# Swaps in a minibinder against an archaeal HTH hxlR-type protein

The binder covers a long, mostly helical surface of the target, an archaeal HTH hxlR-type domain-containing protein. Aromatic and aliphatic side chains line much of this surface, with charged ones along its borders.

Target sequence: MNLELLQRHPAKHVPAHSILDYEAFSEGFHDPNDARELNVFEKFIAAGILVREGYDTYLNPFFKSDDQASTFEADACGIKAGEILVAFCATGFPEKQVWNAIGIVSKSENARALIVSPQEIDRETIEGQAPGAIEKGKVRVETLGWFDDTLELALQQTLHTIELLVNETRMRMLTPLLHKSALKRDFRARINPKLVYHNLATLSEAGLVDEPAEGTYELSQLGKTMLADFIAFLERARRTLDDHRNEEVKSIGRR

Starting binder, 91 residues in three helices: MSKKFRKFFKKLFRRAKRLFKKFERFFEDFEEFDDEFEEYDEEEGDPGFKRLKKLIEELKEEIEKYKKVDPEIMQEMIFLLFRFIAIFLFR

Co-folded model of the target and the binder:
């Protein structure tokens, strides 16, 4: 039996309806049993794993088998060389996601399962129902057991990077680099020279800017990705405001 | 099972609120430098920055109009934070 992916959402964003409203979102993180909050984060982690491993990655994919009429939804998937890696986030009830993973790999030749879990899953839980599945690579468990220092460091690096991007002088320096490298004099033609030297050093130290040749600057790969994502966030925020304005005009203008 | 996870998300949302206050100052301070982008500036010189500036100005006007954080904009900010965290975890 082969799974067929029904095209869904790219891994670049999670749909807004998968997160609680603002008030519930800020207070709901006091409830350790609210799987919706944990599930969103785990989906991003699963997508990150799939992207790093070279998969074409999708969030909230729908599948159907070629010999059955039913469909099912997973948390994420990756496609590479005709094989599918289907991801299940084991937030709150890991046994259910183990059953889902075993069900997929038992009935499909072109699919493997990835289980992403905030805690260890007992190997016997999987092997008892699908002997050899882990050794054969049909089922893989990624445990997020690095929540301590590694996740805290990633949070601190994230906040630092955003603070660097939330600055007009640095954005004036960075946005031209999306298209081409620049010489130091190109910056000084538009920006106070004292600020140019300091900000180039700061951006380079943060890994956003590279100096491939003396006096020549370009975005690093990290810088390209994060700057593009920041701009996309601003564009989505503007679209959100436009949608609210259109809904307000629509309700008033109709009567 | 998730005391550390809950503590992490509480910290994340507290910092997101602080970042939003920085965005408000960023929008206010964005005009602090004389903007030499006038309608007669060369159009190929910095088209990305012109679009970015327009987006920031539109967001500033809407934020000032409502005087509070729009819940969907806060959601988008949290998505940005999650995405960056994943990038640093897997780089």
């Amino acid at each position: 039996m082969n799974l067929e992916l029904l095209q869904r959402h790219p891994a670049k964003h999670v749909p807004a309806h998968s997160i609680l409203d603002y008030e519930a979102f800020s207070e709901g993180f006091h409830d350790p049993n609210d799987a919706r909050e944990l599930n969103v984060f785990e989906k991003f982690i699963a997508a990150g794993i799939l992207v790093r491993e070279g998969y074409d990655t999708y969030l909230n994919p729908f599948f159907k088998s070629d010999d059955q009429a039913s469909t099912f939804e997973a948390d994420a998937c990756g496609i590479k060389a005709g094989e599918i890696l289907v991801a299940f986030c084991a937030t709150g009830f890991p046994e259910k996601q183990v059953w889902n993973a075993i069900g997929i790999v038992s009935k499909s030749e072109n699919a493997r399962a990835l289980i992403v879990s905030p805690q260890e899953i007992d190997r016997e839980t999987i092997e008892g129902q699908a002997p050899g599945a882990i050794e054969k690579g049909k089922v893989r468990v990624e445990t997020l057991g690095w929540f301590d220092d590694t996740l805290e460091l990633a949070l601190q690096q994230t906040l630092h990077t955003i603070e660097l991007l939330v600055n007009e002088t640095r954005m004036r320096m960075l946005t031209p680099l999306l298209h081409k490298s620049a010489l130091k004099r190109d910056f000084r033609a538009r920006i106070n020279p004292k600020l140019v030297y300091h900000n180039l050093a700061t951006l380079s130290e943060a890994g956003l800017v590279d100096e491939p040749a003396e006096g020549t600057y370009e975005l690093s790969q990290l810088g390209k990705t994060m700057l593009a994502d920041f701009i996309a966030f601003l564009e989505r925020a503007r679209r959100t405001l436009d949608d609210h304005r259109n809904e307000e005009v629509k309700s008033i203008g109709r009567r | 099972m998730s005391k550390k996870f809950r503590k992490f998300f509480k910290k994340l949302f507290r910092r997101a609120k602080r970042l939003f206050k920085k965005f408000e100052r960023f929008f206010e301070d964005f005009e602090e430098f004389d903007d030499e982008f006038e309608e007669y500036d060369e159009e190929e010189g910095d088209p990305g920055f012109k679009r970015l500036k327009k987006l920031i100005e539109e967001l500033k006007e809407e934020i000032e109009k409502y005087k509070k954080v729009d819940p969907e904009i806060m959601q988008e900010m949290i998505f940005l934070l999650f995405r960056f965290i994943a990038i640093f975890l897997f780089r």

All structures and changes in binding described here are computed, and none is confirmed by measurement. Each variant is built on the running best and compared with it.

## D46E + I73R

The binder's loop residue D46 rests on target P176, and I73 in helix 3 packs against target A237 and L241. Together, the swaps are predicted to make it bind far worse. No reliable pose emerges. Arginine may suit that nonpolar patch poorly, but its effect cannot be separated from that of D46E.

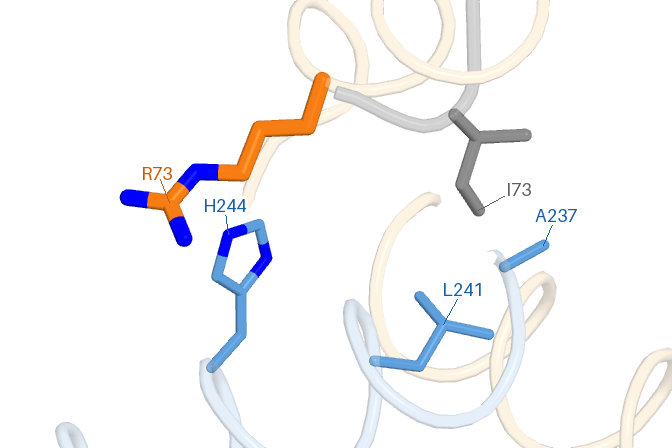
I73R, overlaid on the earlier pose near target A237, L241 and H244, with the old side chain gray, the new one orange and target residues blue. In every panel, a dashed line is a polar contact in that particular model; the text goes by what most predictions agree on, which may be fewer bonds.

## E58K + L89Y

Binder E58 in helix 2 forms a salt bridge with target R238, while L89 in helix 3 touches target T150, L151 and A154. In summary, the prediction is a neutral change. K58 sits near the like-charged R238 but pairs with target D242, which may compensate. Y89 keeps T150 and L151 and lets go of A154.

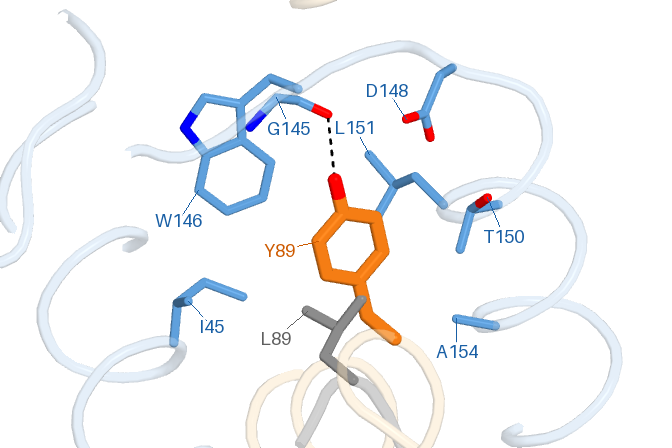
L89Y beside target T150, L151 and A154.

## K11N + L59R

In helix 1, binder K11 pairs with target E152 and touches L155. Binder L59 in helix 2 lies against target L234, A237 and R238. The pair is likely a wash, as modelled. N11 has no lasting contact, and R59 trades its packing for a salt bridge to target D242, possibly offsetting the losses.

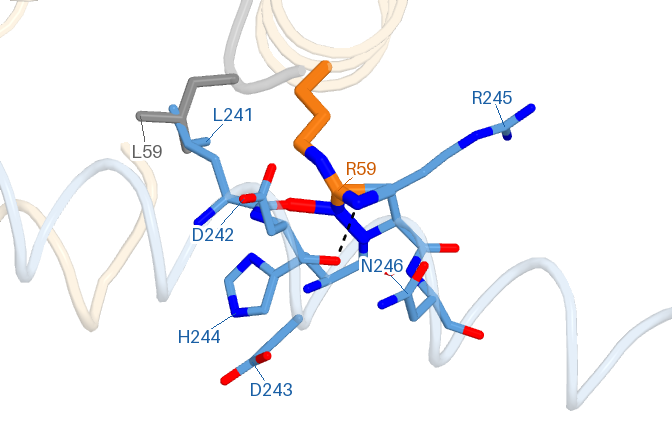
L59R near target L241, D242 and R245, with the old binder overlaid on the new pose.

## K22Y + F49S

Binder K22 in helix 1 bridges to target E163, and F49 in helix 2 covers target M171 and R172. The computed binding outlook is neutral. Y22 finds no steady partner and S49 only grazes the target, while binder D46 gains a salt bridge to target R190. Neither original side chain appears essential.

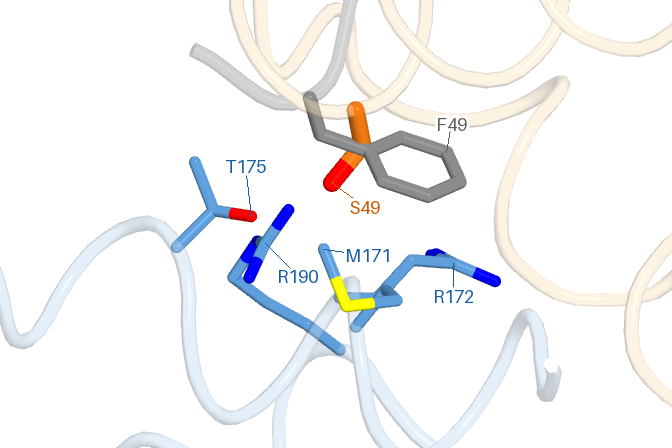
F49S near target M171, R172 and R190.

## F13M + I85E

Binder F13 in helix 1 touches target F25 and F29. I85 in helix 3 nestles among target F41, A154, L155 and T158. These swaps are expected to make the binder bind worse. The pose shifts, and M13 meets target F29, P32 and E37. E85 keeps a backbone hydrogen bond to T158 but packs only against F41 and A154. Placing a carboxylate in such oily surroundings is a plausible cost.

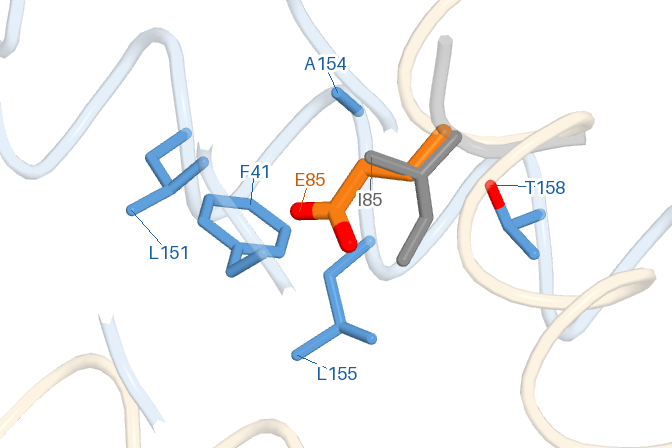
I85E among target F41, A154, L155 and T158.

## A86G + R91I

Binder A86 in helix 3 just brushes target F44, and the terminal R91 lightly touches target Q157 and L222. The predicted result is a large setback. The variant has no dependable pose, which such faint contacts do not explain. Glycine might loosen the helix, but either swap could be responsible.

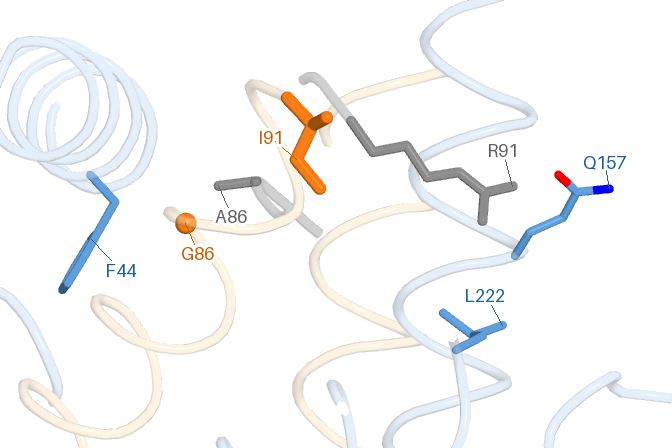
A86G + R91I near target F44, Q157 and L222.

## F13M + K22F

Both sites lie in binder helix 1, F13 against target F25 and F29, and K22 paired with target E163. By prediction, this is likely a wash. M13 retains F25, and F22 replaces the salt bridge with packing on target I162, E163 and V166. Since F13M is tolerated here, I85E becomes the likelier cause of the earlier F13M + I85E setback.

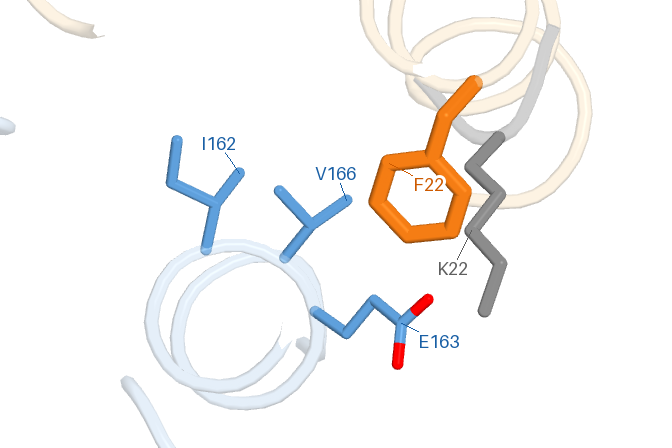
K22F beside target I162, E163 and V166.

## I73R + F84E

In binder helix 3, I73 contacts target A237 and L241, and F84 sits among target T158, I162, L165 and M226. The computed outlook for binding is strongly negative. No credible pose is found. Both swaps put charge on largely nonpolar surface. I73R has now appeared in two pairs that lose the pose, making it suspect, though F84E could be harmful too.

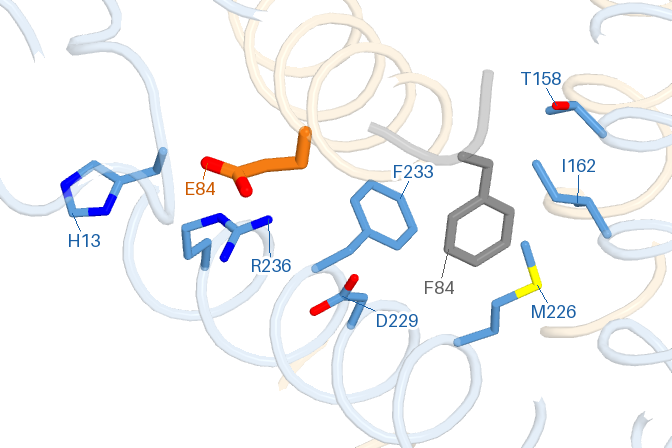
F84E, overlaid on the earlier pose near target T158, I162, M226 and D229.

## I85V + F88Y

Binder I85 touches target F41, A154, L155 and T158. A turn along helix 3, F88 contacts target A154, Q157, T158, T161 and M226. With these swaps the binder is predicted to bind about as before. V85 gives up A154, while Y88 adds target L222 and a hydrogen bond to T161. Unlike glutamate, valine keeps position 85 nonpolar, which probably explains its tolerance.

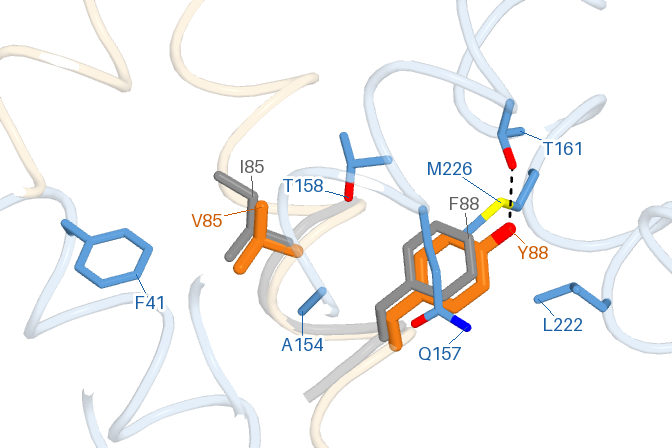
I85V + F88Y near target F41, A154, T158, T161 and L222.

## K22V + F37H

Binder K22 pairs with target E163, and the binder's loop residue F37 skims target R172. The modelled change is neutral. V22 only grazes target V166, and H37 does the same at target L195. With tyrosine, phenylalanine and valine all accepted at position 22, its salt bridge looks dispensable.

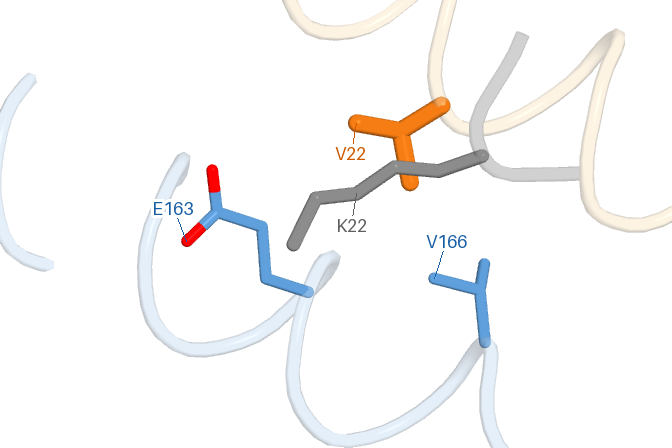
K22V near target E163 and V166.

## F9L + L55R

Binder F9 in helix 1 packs against target F29, L38 and F41, and L55 in helix 2 against target L234, E235 and R238. The pair is expected to be a wash. L9 keeps F29 and L38, while R55 packs only on R238, despite their like charges. The contacts do not explain why these losses cost so little.

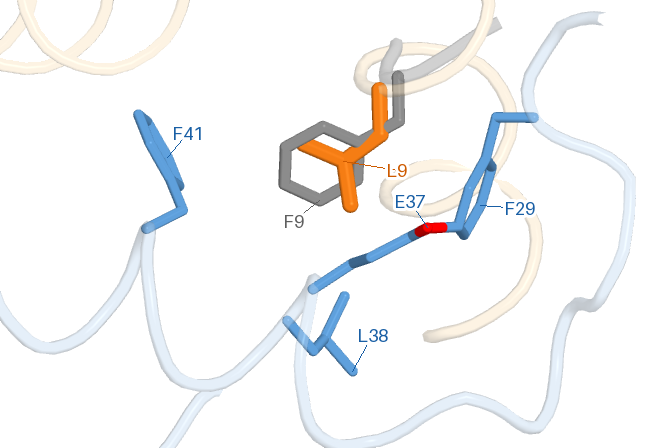
F9L near target F29, L38 and F41.

## S2A + A86L

Binder S2, at the start of helix 1, has no stable target contact, and A86 lightly meets target F44. The predicted binding outlook is negative. A2 stays free, L86 presses on target G48, and the pose moves, costing binder K4 its salt bridge with target D148. Leucine may crowd this site. Size cannot explain the glycine result, however, and neither swap at 86 is tested alone.

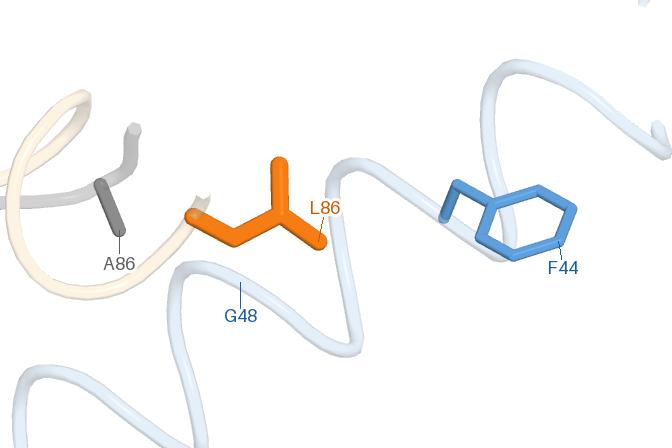
A86L near target F44 and G48, with the old binder overlaid on the new pose.

## R15F + F49W

Binder R15 in helix 1 lies on target L159, and F49 on target M171 and R172. The swaps leave predicted binding essentially unchanged. F15 adds target L155, which binder K11 releases, and W49 adds target E168. Position 49 accepts both serine and tryptophan, suggesting that bulk there matters little.

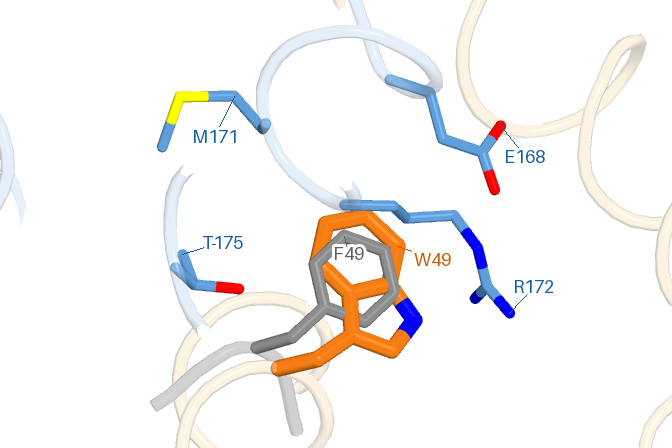
F49W beside target E168, M171 and R172.

## R6K + E72L

Binder R6 in helix 1 touches target P32. E72 in helix 3 rests on target T240 and hydrogen-bonds to H244. The computed result is an improvement, and this variant becomes the running best. K6 moves to target F29. L72 packs across target T240, L241 and H244, and binder V69 now reaches L241 too. Nonpolar cover may serve this patch better than the hydrogen bond, although R6K could contribute.

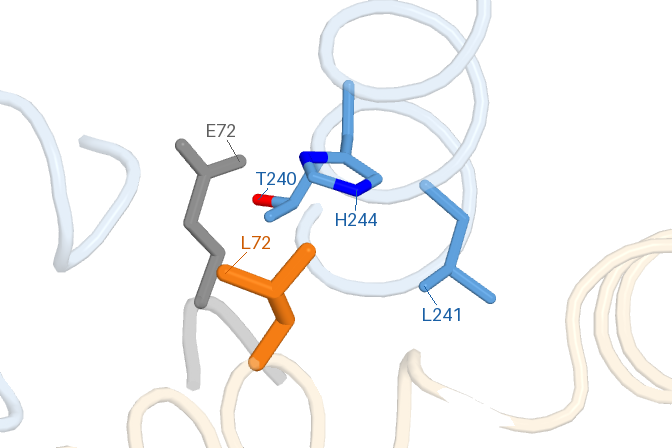
E72L against target T240, L241 and H244.

## F13L + F23E

In helix 1 of the new running best, F13 touches target F25 and S26, and F23 sits among target I162, V166, F230 and F233. The pair is predicted to be a major setback. Neither L13 nor E23 holds a steady contact. Because methionine can be tolerated at 13, replacing the F23 ring with a charge in a hydrophobic pocket is the more probable cause.

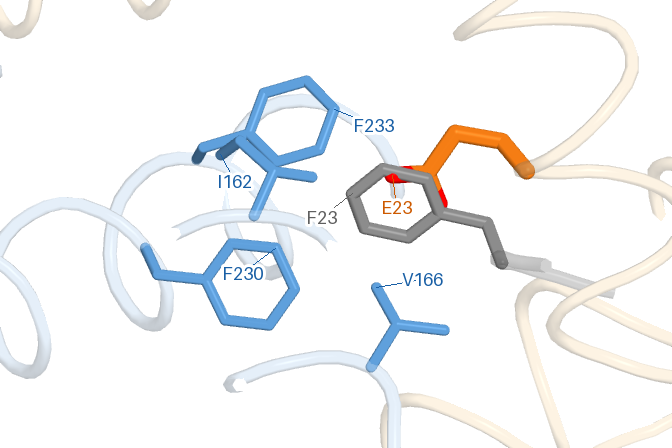
F23E near target I162, V166, F230 and F233.

## G48Y + V69A

Binder G48 in helix 2 scarcely reaches target T175 and H179, and V69 in helix 3 touches target L241. The modelled binding outlook is positive, and both swaps join the running best. Y48 lies across target T175, L178 and H179, while A69 keeps L241. The ring's added packing is a reasonable explanation, though the swaps are only assessed together.

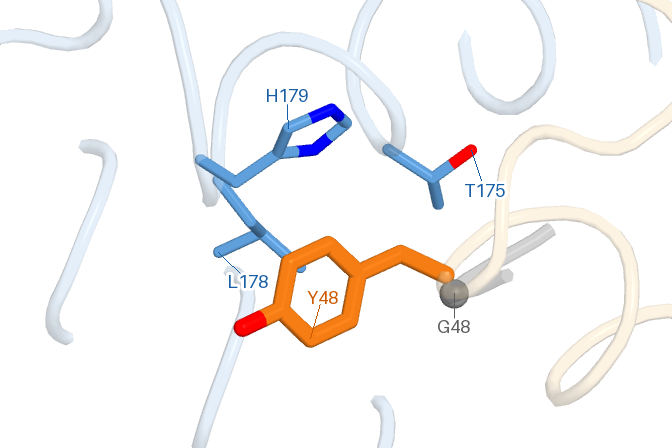
G48Y against target T175, L178 and H179.

## The final design

The overall best carries R6K + E72L + G48Y + V69A. It is predicted to bind far better than the starting design, with a confidently modelled interface.

Final sequence: MSKKFKKFFKKLFRRAKRLFKKFERFFEDFEEFDDEFEEYDEEEGDPYFKRLKKLIEELKEEIEKYKKADPLIMQEMIFLLFRFIAIFLFR

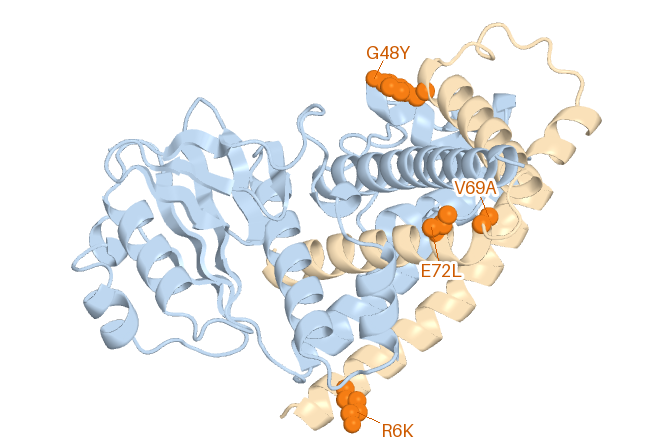
The final complex, with the target pale blue, the binder pale orange and side chains that differ from the start as orange spheres.

## What this target wants

The predictions favor a hydrophobic core, although all the evidence comes from paired swaps. They support an aromatic at binder position 23, facing target I162, V166, F230 and F233. In binder helix 3, they favor keeping nonpolar I73 on target L241, F84 against target I162, L165 and M226, and isoleucine or valine at 85 by target F41 and L155. Binder position 88 takes phenylalanine or tyrosine.

The predicted gains accompany added packing toward the edges: binder L72 on target T240, L241 and H244, and binder Y48 on target T175, L178 and H179. Binder positions 22 and 49 accept varied side chains, and the original salt bridges from binder 11, 22 and 58 appear replaceable.

The predictions argue against charge at binder positions 23, 73, 84 and 85. They also favor leaving binder A86 alone, since both its smaller and larger replacements come with weaker computed binding.